# Replacements in a nanobody against a bacterial helix-turn-helix protein

The target was a bacterial helix-turn-helix conjugative transposon-like domain-containing protein.

Target sequence, possibly a single domain: MGNPNLLPYETIVRATNGEPEAVDEVLRHYSKQIRIAAIENGHIDRDTEDSIKQRLVTALFKFRFDEQKV

Starting nanobody, numbered sequentially along the chain: QVQLQESGGGLVQPGGSLRLSCAASGFTVGDYYMSWVRQAPGEGREWVSTISSGGRDTYYADSVKGRFTIARDNVKNTLYLLMDSLKSDDTAVYYCARLGSVGSGKIYWGQGTQVTVSS

Predicted complex (target, then binder):
Amino acid sequence: MGNPNLLPYETIVRATNGEPEAVDEVLRHYSKQIRIAAIENGHIDRDTEDSIKQRLVTALFKFRFDEQKV
Amino acid sequence: QVQLQESGGGLVQPGGSLRLSCAASGFTVGDYYMSWVRQAPGEGREWVSTISSGGRDTYYADSVKGRFTIARDNVKNTLYLLMDSLKSDDTAVYYCARLGSVGSGKIYWGQGTQVTVSS
Repeated sequence: MGNPNLLPYETIVRATNGEPEAVDEVLRHYSKQIRIAAIENGHIDRDTEDSIKQRLVTALFKFRFDEQKV
Repeated sequence: QVQLQESGGGLVQPGGSLRLSCAASGFTVGDYYMSWVRQAPGEGREWVSTISSGGRDTYYADSVKGRFTIARDNVKNTLYLLMDSLKSDDTAVYYCARLGSVGSGKIYWGQGTQVTVSS
């Protein structure tokens, strides 16, 4: 039984390939944690929530595409 | 047959602007995540920007944010990268990519278009 806060590795791999349903699943999976991290003065700050979502998706695409020459 | 063909690259001075185009055939651009990726001489690949399927969301590398705009035209089935305030660090071959679909992680690439920013 896996940790319910952990996203399956398979889904992360599919998301890094840009499969639309997988990207949506990553965002949905972390949506509660993202909203909690965006709480200011007892309310969700939507600019912070959007910024965190942006950084998550950016990290996926950087992971997939960025490459260091050997 | 999926094909991607980039155009619009060229030589520009620092501070200049270019619009890159990526003509797509064999699929509908709006159905897929589409990306721009660049590679400078002697360097590894660098992700530049991605537009979501449906076009609702756009994402940019920090190095280009505020200067580059990704866009698409569903009528022409074409992806664009509007580049403003170009710097020498932007010199690279720019590739268009169609990202994966349901059940397939295969990514399709164009041949690339050269952008050179030089004084």

All structures and binding changes here were computed predictions, not measurements.

## Trial 1: Y59W/G100M

Y59W/G100M was expected to weaken the complex relative to the starting nanobody, which remained the incumbent. In the binder's CDR2, W59 lay against target Q54, V57 and F61, just as Y59 had. In CDR3, G100 had formed a backbone-to-backbone hydrogen bond with target N17, whereas M100 only grazed target N17 through P20. Losing that bond may have been the cost, although neither replacement was tested alone.

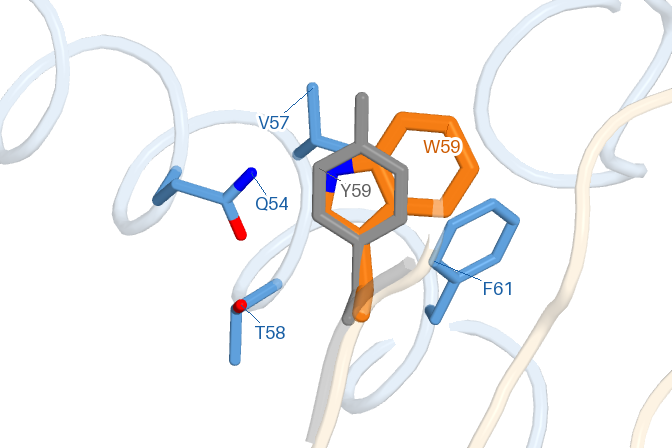
Y59W beside target Q54, V57, T58 and F61, with the old side chain gray, the new one orange and target residues blue. The close-ups each come from a single predicted structure, whose polar contacts are dashed; only those that persist from model to model count as bonds in the text.

## Trial 2: S104R/I107E

For mutant S104R/I107E, predicted target binding was diminished. In the incumbent's CDR3, S104 skimmed target E19 and I107 rested on target R64 and F65. The variant could not be placed reliably, so its contacts were unknown. A glutamate might seem a good partner for target R64, but it would also put a charge beside the ring of target F65, which probably suits a nonpolar neighbour better.

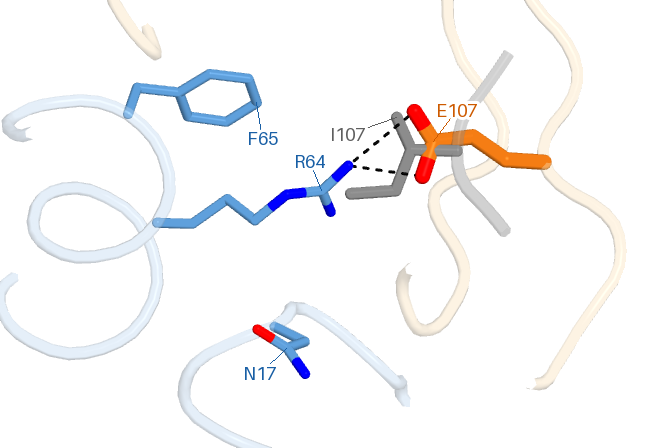
I107E with target N17, R64 and F65.

## Trial 3: Y59F/S101G

Little effect on affinity was predicted for Y59F/S101G, and the incumbent stayed. Without its hydroxyl, the CDR2 ring still met target Q54 and V57 but exchanged target F61 for K53. In CDR3, S101 had brushed target E19, while G101 made a backbone hydrogen bond with target N17. Elsewhere, binder Y33 gained a hydrogen bond to target D24, and binder A97 and L99 reached target F65 and R64, respectively. These added contacts brought no net advantage.

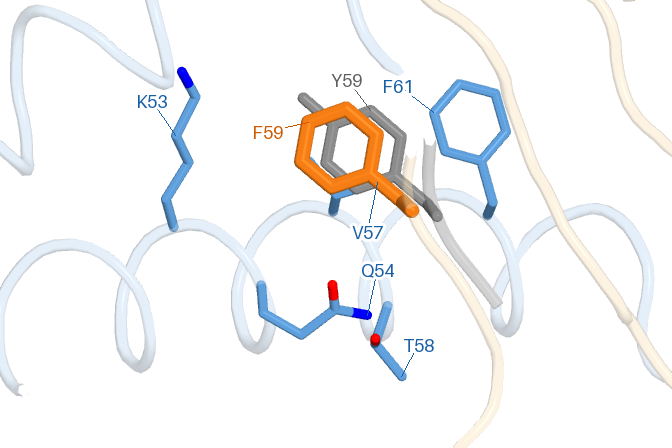
Y59F with target K53, Q54, V57, T58 and F61.

## Trial 4: G103K

In silico, the G103K variant's affinity declined relative to the incumbent. G103 in CDR3 had lightly touched target E19, but the lysine found no stable partner despite its complementary charge. New packing of binder A97 on target F65 did not compensate. The contacts left the decline unexplained; perhaps the loop needed glycine's backbone freedom here.

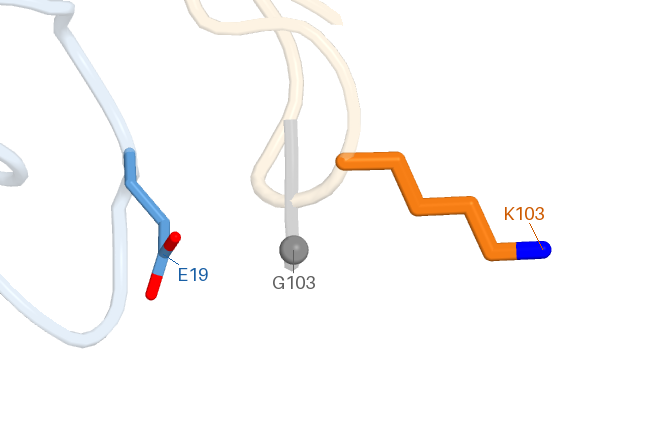
G103K with target E19.

## Trial 5: L99F/S104R

For L99F/S104R, the predicted direction of binding was sharply downward. L99 in CDR3 had fitted among target N17, G18, F61 and F65, while S104 was at the fringe of target E19. No dependable pose emerged for the variant. A rigid ring may have been too bulky for the leucine's site, but S104R had now appeared in two losing pairs and could also have contributed.

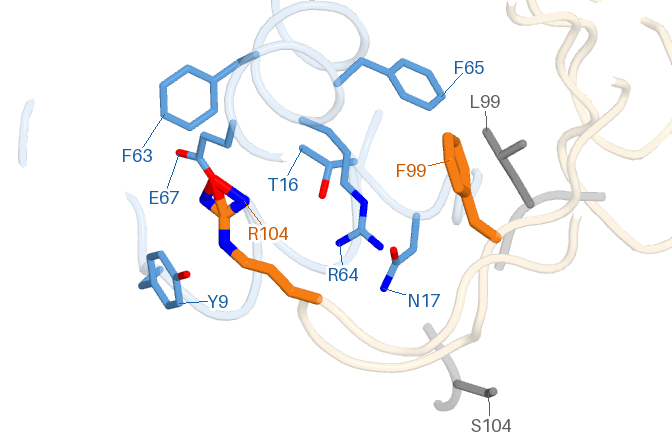
L99F/S104R with target Y9, T16, N17, F63, R64, F65 and E67.

## Trial 6: G105P

The predicted binding outcome for G105P, compared with the incumbent, was a gain, and the replacement was carried forward. Glycine and proline at this CDR3 position both made only glancing contact with target N17 and E19, so the contacts did not explain the gain. Proline restricts the backbone and may have steadied a useful loop shape.

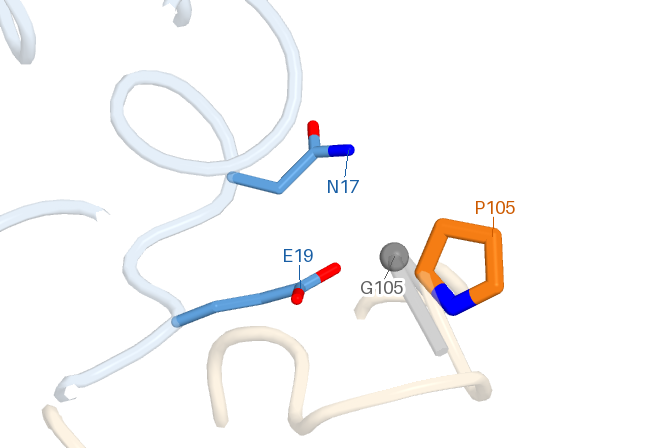
G105P with target N17 and E19.

## Trial 7: D57R/P105S

D57R/P105S was expected to strengthen the complex, and this variant became the incumbent. Where P105 had only brushed the target, S105 packed against target N17 and hydrogen-bonded to both N17 and E19. A small hydroxyl side chain plausibly suited that amide and carboxylate. Binder position 57 in CDR2 had no persistent contact as either aspartate or arginine, but its charge reversal could have acted at a distance, so the serine could not take sole credit.

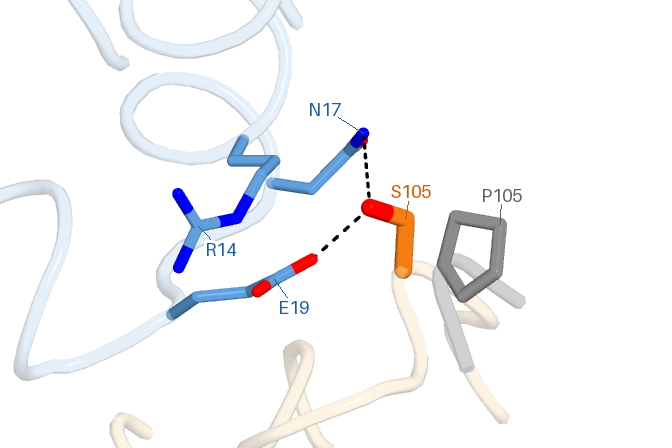
P105S with target R14, N17 and E19.

## Trial 8: S35M

For mutant S35M, modelled target binding was greatly diminished. S35 in CDR1 had only just reached target F65, and the methionine variant had no trustworthy placement. Binder V37, W47, L99, I107 and W109 already surrounded that target ring, so a longer side chain probably crowded an occupied space. Light contact did not necessarily mean spare room.

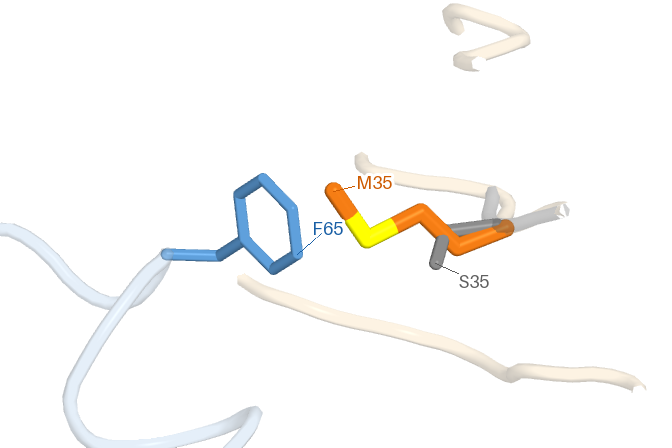
S35M with target F65, the variant overlaid on the earlier design's pose.

## Trial 9: S53M/G100Y

The predicted effect of S53M/G100Y on affinity was strongly detrimental. In CDR2, M53 packed against target P20, which serine had merely grazed. In CDR3, Y100 kept the backbone hydrogen bond to target N17 and added packing on target E19. Binder S35 and I107 gained contact with target F65 and R64, respectively, and binder R45 no longer sat near the like charge of target R64. These apparently favorable changes did not explain the loss. Strain from replacing a loop glycine was one possibility.

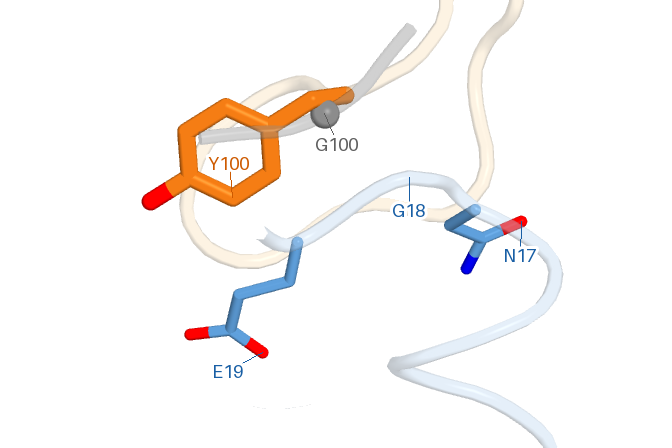
G100Y with target N17, G18 and E19.

## Trial 10: Y59S/S105Q

In silico, the Y59S/S105Q variant's affinity fell far below the incumbent's. Y59 in CDR2 had covered target Q54, V57 and F61, and S105 in CDR3 had hydrogen-bonded to target N17 and E19. The variant's pose was too uncertain to read. Serine probably could not cover the helix as a ring did, and glutamine may have been too long to reproduce the bonds at position 105.

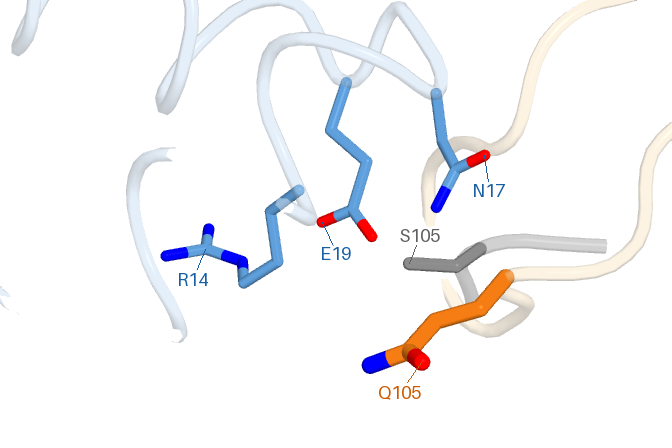
S105Q with target R14, N17 and E19, the variant overlaid on the earlier design's pose.

## Trial 11: S105R/I107Y

For S105R/I107Y, computed binding moved steeply downward. In CDR3, R105 gave up serine's hydrogen bonds to target N17 and E19 and made a backbone hydrogen bond with target R64. Y107 kept isoleucine's contact with target F65 and added R64. Binder S35 and A97 also met target F65, and binder R45 was no longer close to target R64, but binder G100 lost its bond to target N17. Together, the larger residues seemed to have drawn CDR3 away from its polar anchor.

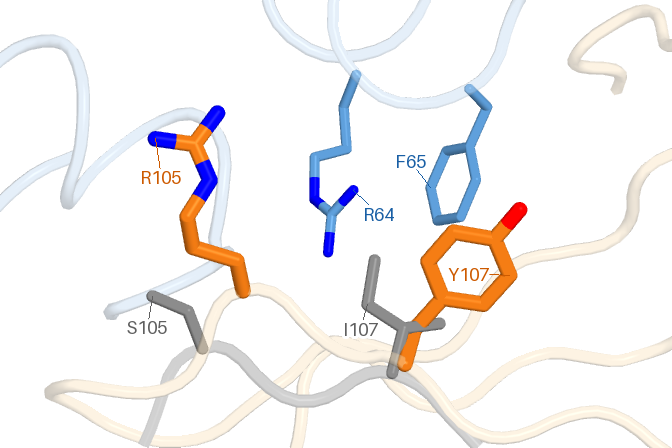
S105R/I107Y with target R64 and F65, the old binder overlaid on the new pose.

## Trial 12: L99Y/S105Y

Against the incumbent, the predicted binding outcome for L99Y/S105Y was a large loss. In CDR3, L99 had bridged target N17 and G18 to target F61 and F65, while S105 had bonded to target N17 and E19. No reliable arrangement was found for the variant. Two tyrosines may have overfilled this region, in keeping with the earlier loss involving a ring at position 99.

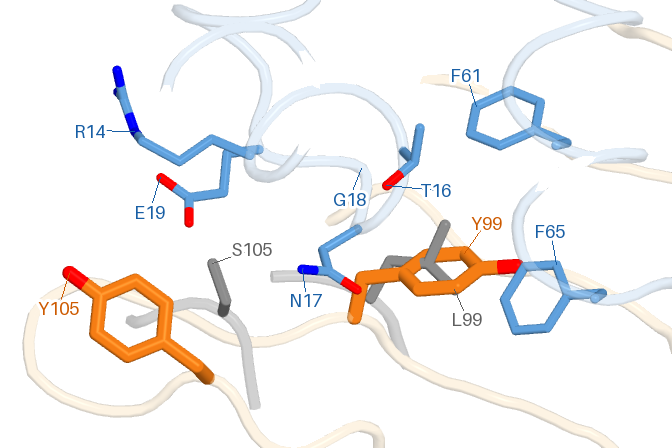
L99Y/S105Y overlaid on the earlier design's pose, with target residues including N17, G18, E19, F61 and F65.

## Trial 13: G100K/S104N

G100K/S104N was expected to weaken the complex severely. In CDR3, K100 lost glycine's backbone hydrogen bond to target N17 and only skimmed target E19, while N104 lost serine's faint contact with that glutamate. Binder S35 gained packing on target F65. As at position 103, a lysine near target E19 produced no salt bridge. All three variants replacing G100 had lost, suggesting a preference for glycine, although each carried a second replacement.

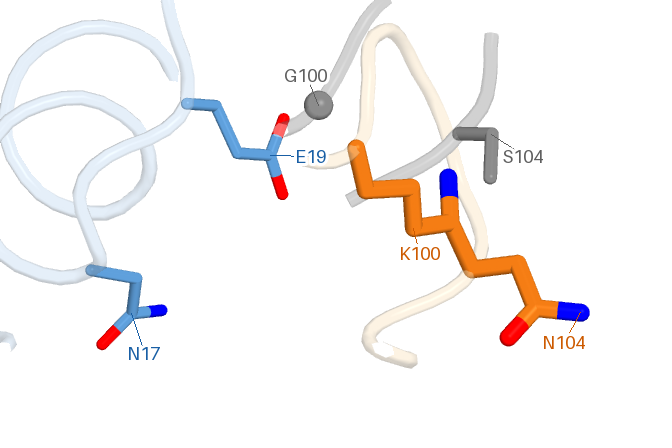
G100K/S104N with target N17 and E19.

## Trial 14: L99W/S101R

The modelled effect of L99W/S101R on affinity was highly detrimental. In the incumbent's CDR3, L99 nestled against target N17, G18, F61 and F65, and S101 scarcely reached target E19. The variant's contacts could not be assigned with confidence. Phenylalanine, tyrosine and tryptophan at position 99 had each accompanied a large loss, pointing to a site sized for leucine, though the arginine's share was unknown.

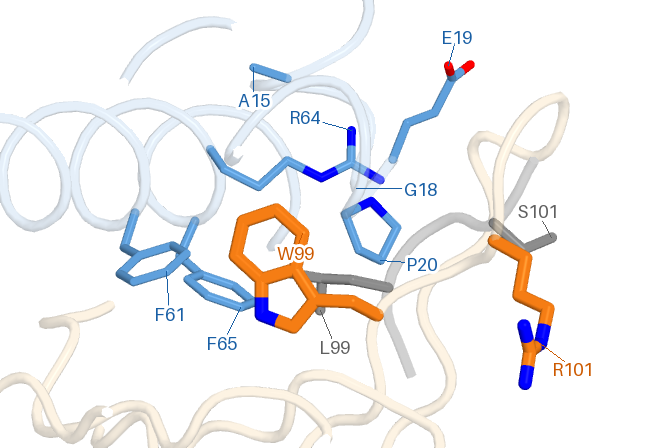
L99W/S101R with target A15, G18, E19, P20, F61, R64 and F65.

## Trial 15: T50A/Y59L

In silico, the T50A/Y59L variant's affinity declined steeply from the incumbent's. Both original CDR2 residues had leaned on target F61, with Y59 also spanning target Q54 and V57. The variant settled into no convincing pose. Shrinking both side chains probably removed too much cover from this helix, though their separate effects were unresolved.

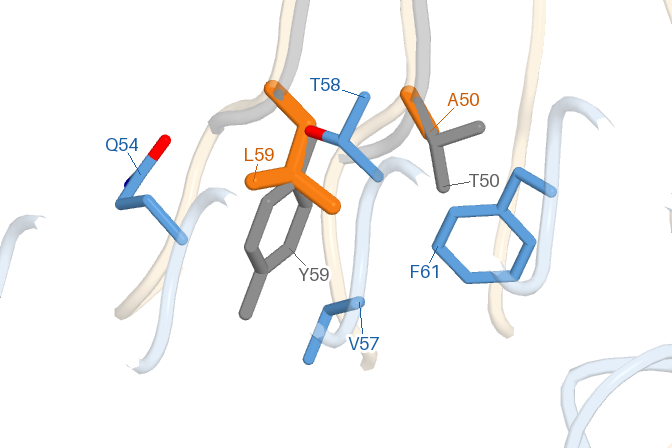
T50A/Y59L with target Q54, V57, T58 and F61, the variant overlaid on the earlier design's pose.

## Trial 16: S105P/I107T

For S105P/I107T, predicted binding went far downward. Restoring proline in CDR3 reduced the hydrogen bonds with target N17 and E19 to slight contacts. T107 traded isoleucine's packing on target F65 for a hydrogen bond to target R64. Binder S35 gained contact with target F65, while binder Y33 lost target V23. The new bond apparently could not repay the lost bonds and nonpolar packing.

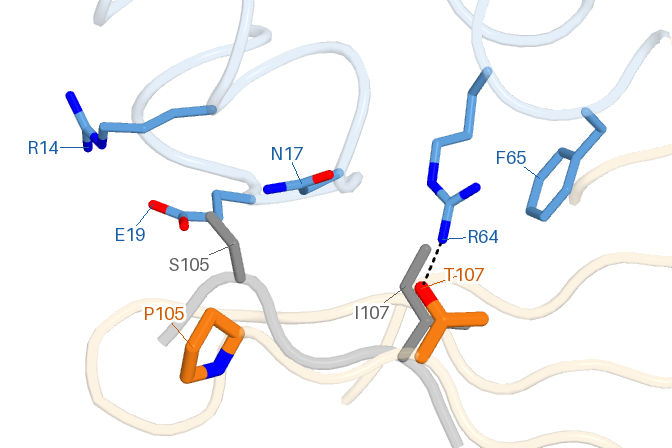
S105P/I107T with target R14, N17, E19, R64 and F65.

## Trial 17: S53P/V102K

The computed binding outcome for S53P/V102K was a gain over the incumbent, and both replacements were kept. P53 in CDR2 packed against target P20, and K102 in CDR3 against target E21; the old residues had only brushed these partners. Proline offered a compact nonpolar surface to the target's proline ring. Lysine offered greater reach and a charge complementary to glutamate, although no salt bridge was seen. Either or both could have helped.

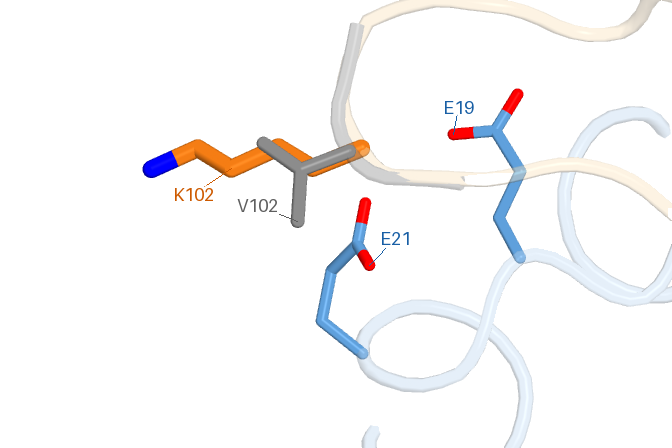
V102K with target E19 and E21.

## Trial 18: I107L

I107L was expected to weaken the complex, and the incumbent was retained. In CDR3, L107 kept isoleucine's packing on target N17 and F65 and added target R64, while binder S35 gained contact with target F65. The contacts did not account for the loss. Because the two side chains are isomers, isoleucine's branching next to the backbone may have mattered to the fit.

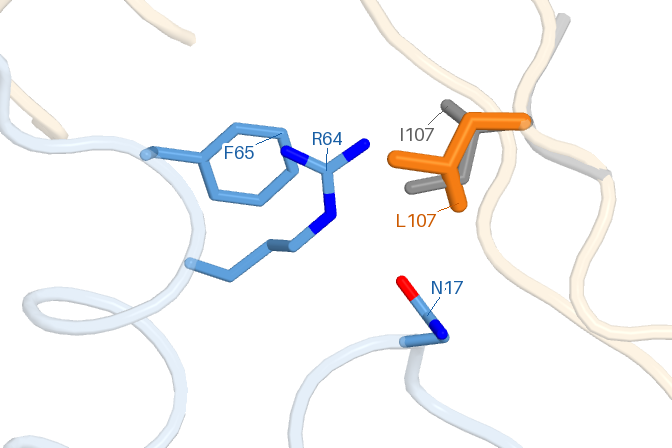
I107L with target N17, R64 and F65.

## Final design: S53P/D57R/V102K/G105S

The best design came from trial 17. Its modelled interface was confident, and its predicted binding was far better than that of the start.

Final sequence: QVQLQESGGGLVQPGGSLRLSCAASGFTVGDYYMSWVRQAPGEGREWVSTISPGGRRTYYADSVKGRFTIARDNVKNTLYLLMDSLKSDDTAVYYCARLGSKGSSKIYWGQGTQVTVSS

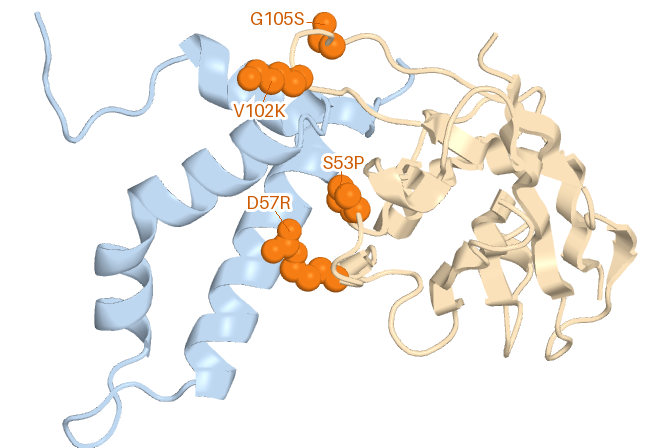
The whole final complex, with the target pale blue, the binder pale orange and side chains that differ from the start as orange spheres.

## What the predictions favored

The predictions favored a close, largely nonpolar fit around target F61 and F65. Binder V37, W47, L99, I107 and W109 surrounded target F65, while binder Y33, W47, T50 and L99 met target F61. Hydrogen bonds involving the backbone tied binder R45 to target F65 and E67, binder W47 to target D66, and binder T58 to target Q54. Many of these positions were never varied.

Among the binder positions tested, the favored residues were a small serine at 35, leucine at 99, isoleucine at 107 and an aromatic ring at 59, where tyrosine stayed and phenylalanine seemed tolerated. Facing target N17 through E21, the best design had glycine at 100 and 103, a compact proline at 53, lysine at 102 and a small residue at 105. Binder G100 kept its backbone bond to target N17, whereas S105 ended with packing on that residue but without its earlier hydrogen bonds.

The predictions argued against methionine at 35, lysine at 103 and even leucine at 107, each tested alone. Less certainly, paired replacements argued against aromatics at 99, any side chain at 100, large residues at 105, polar residues at 107 and removal of the ring at 59. Variants adding a positive charge where the binder grazed target E19 consistently fared worse.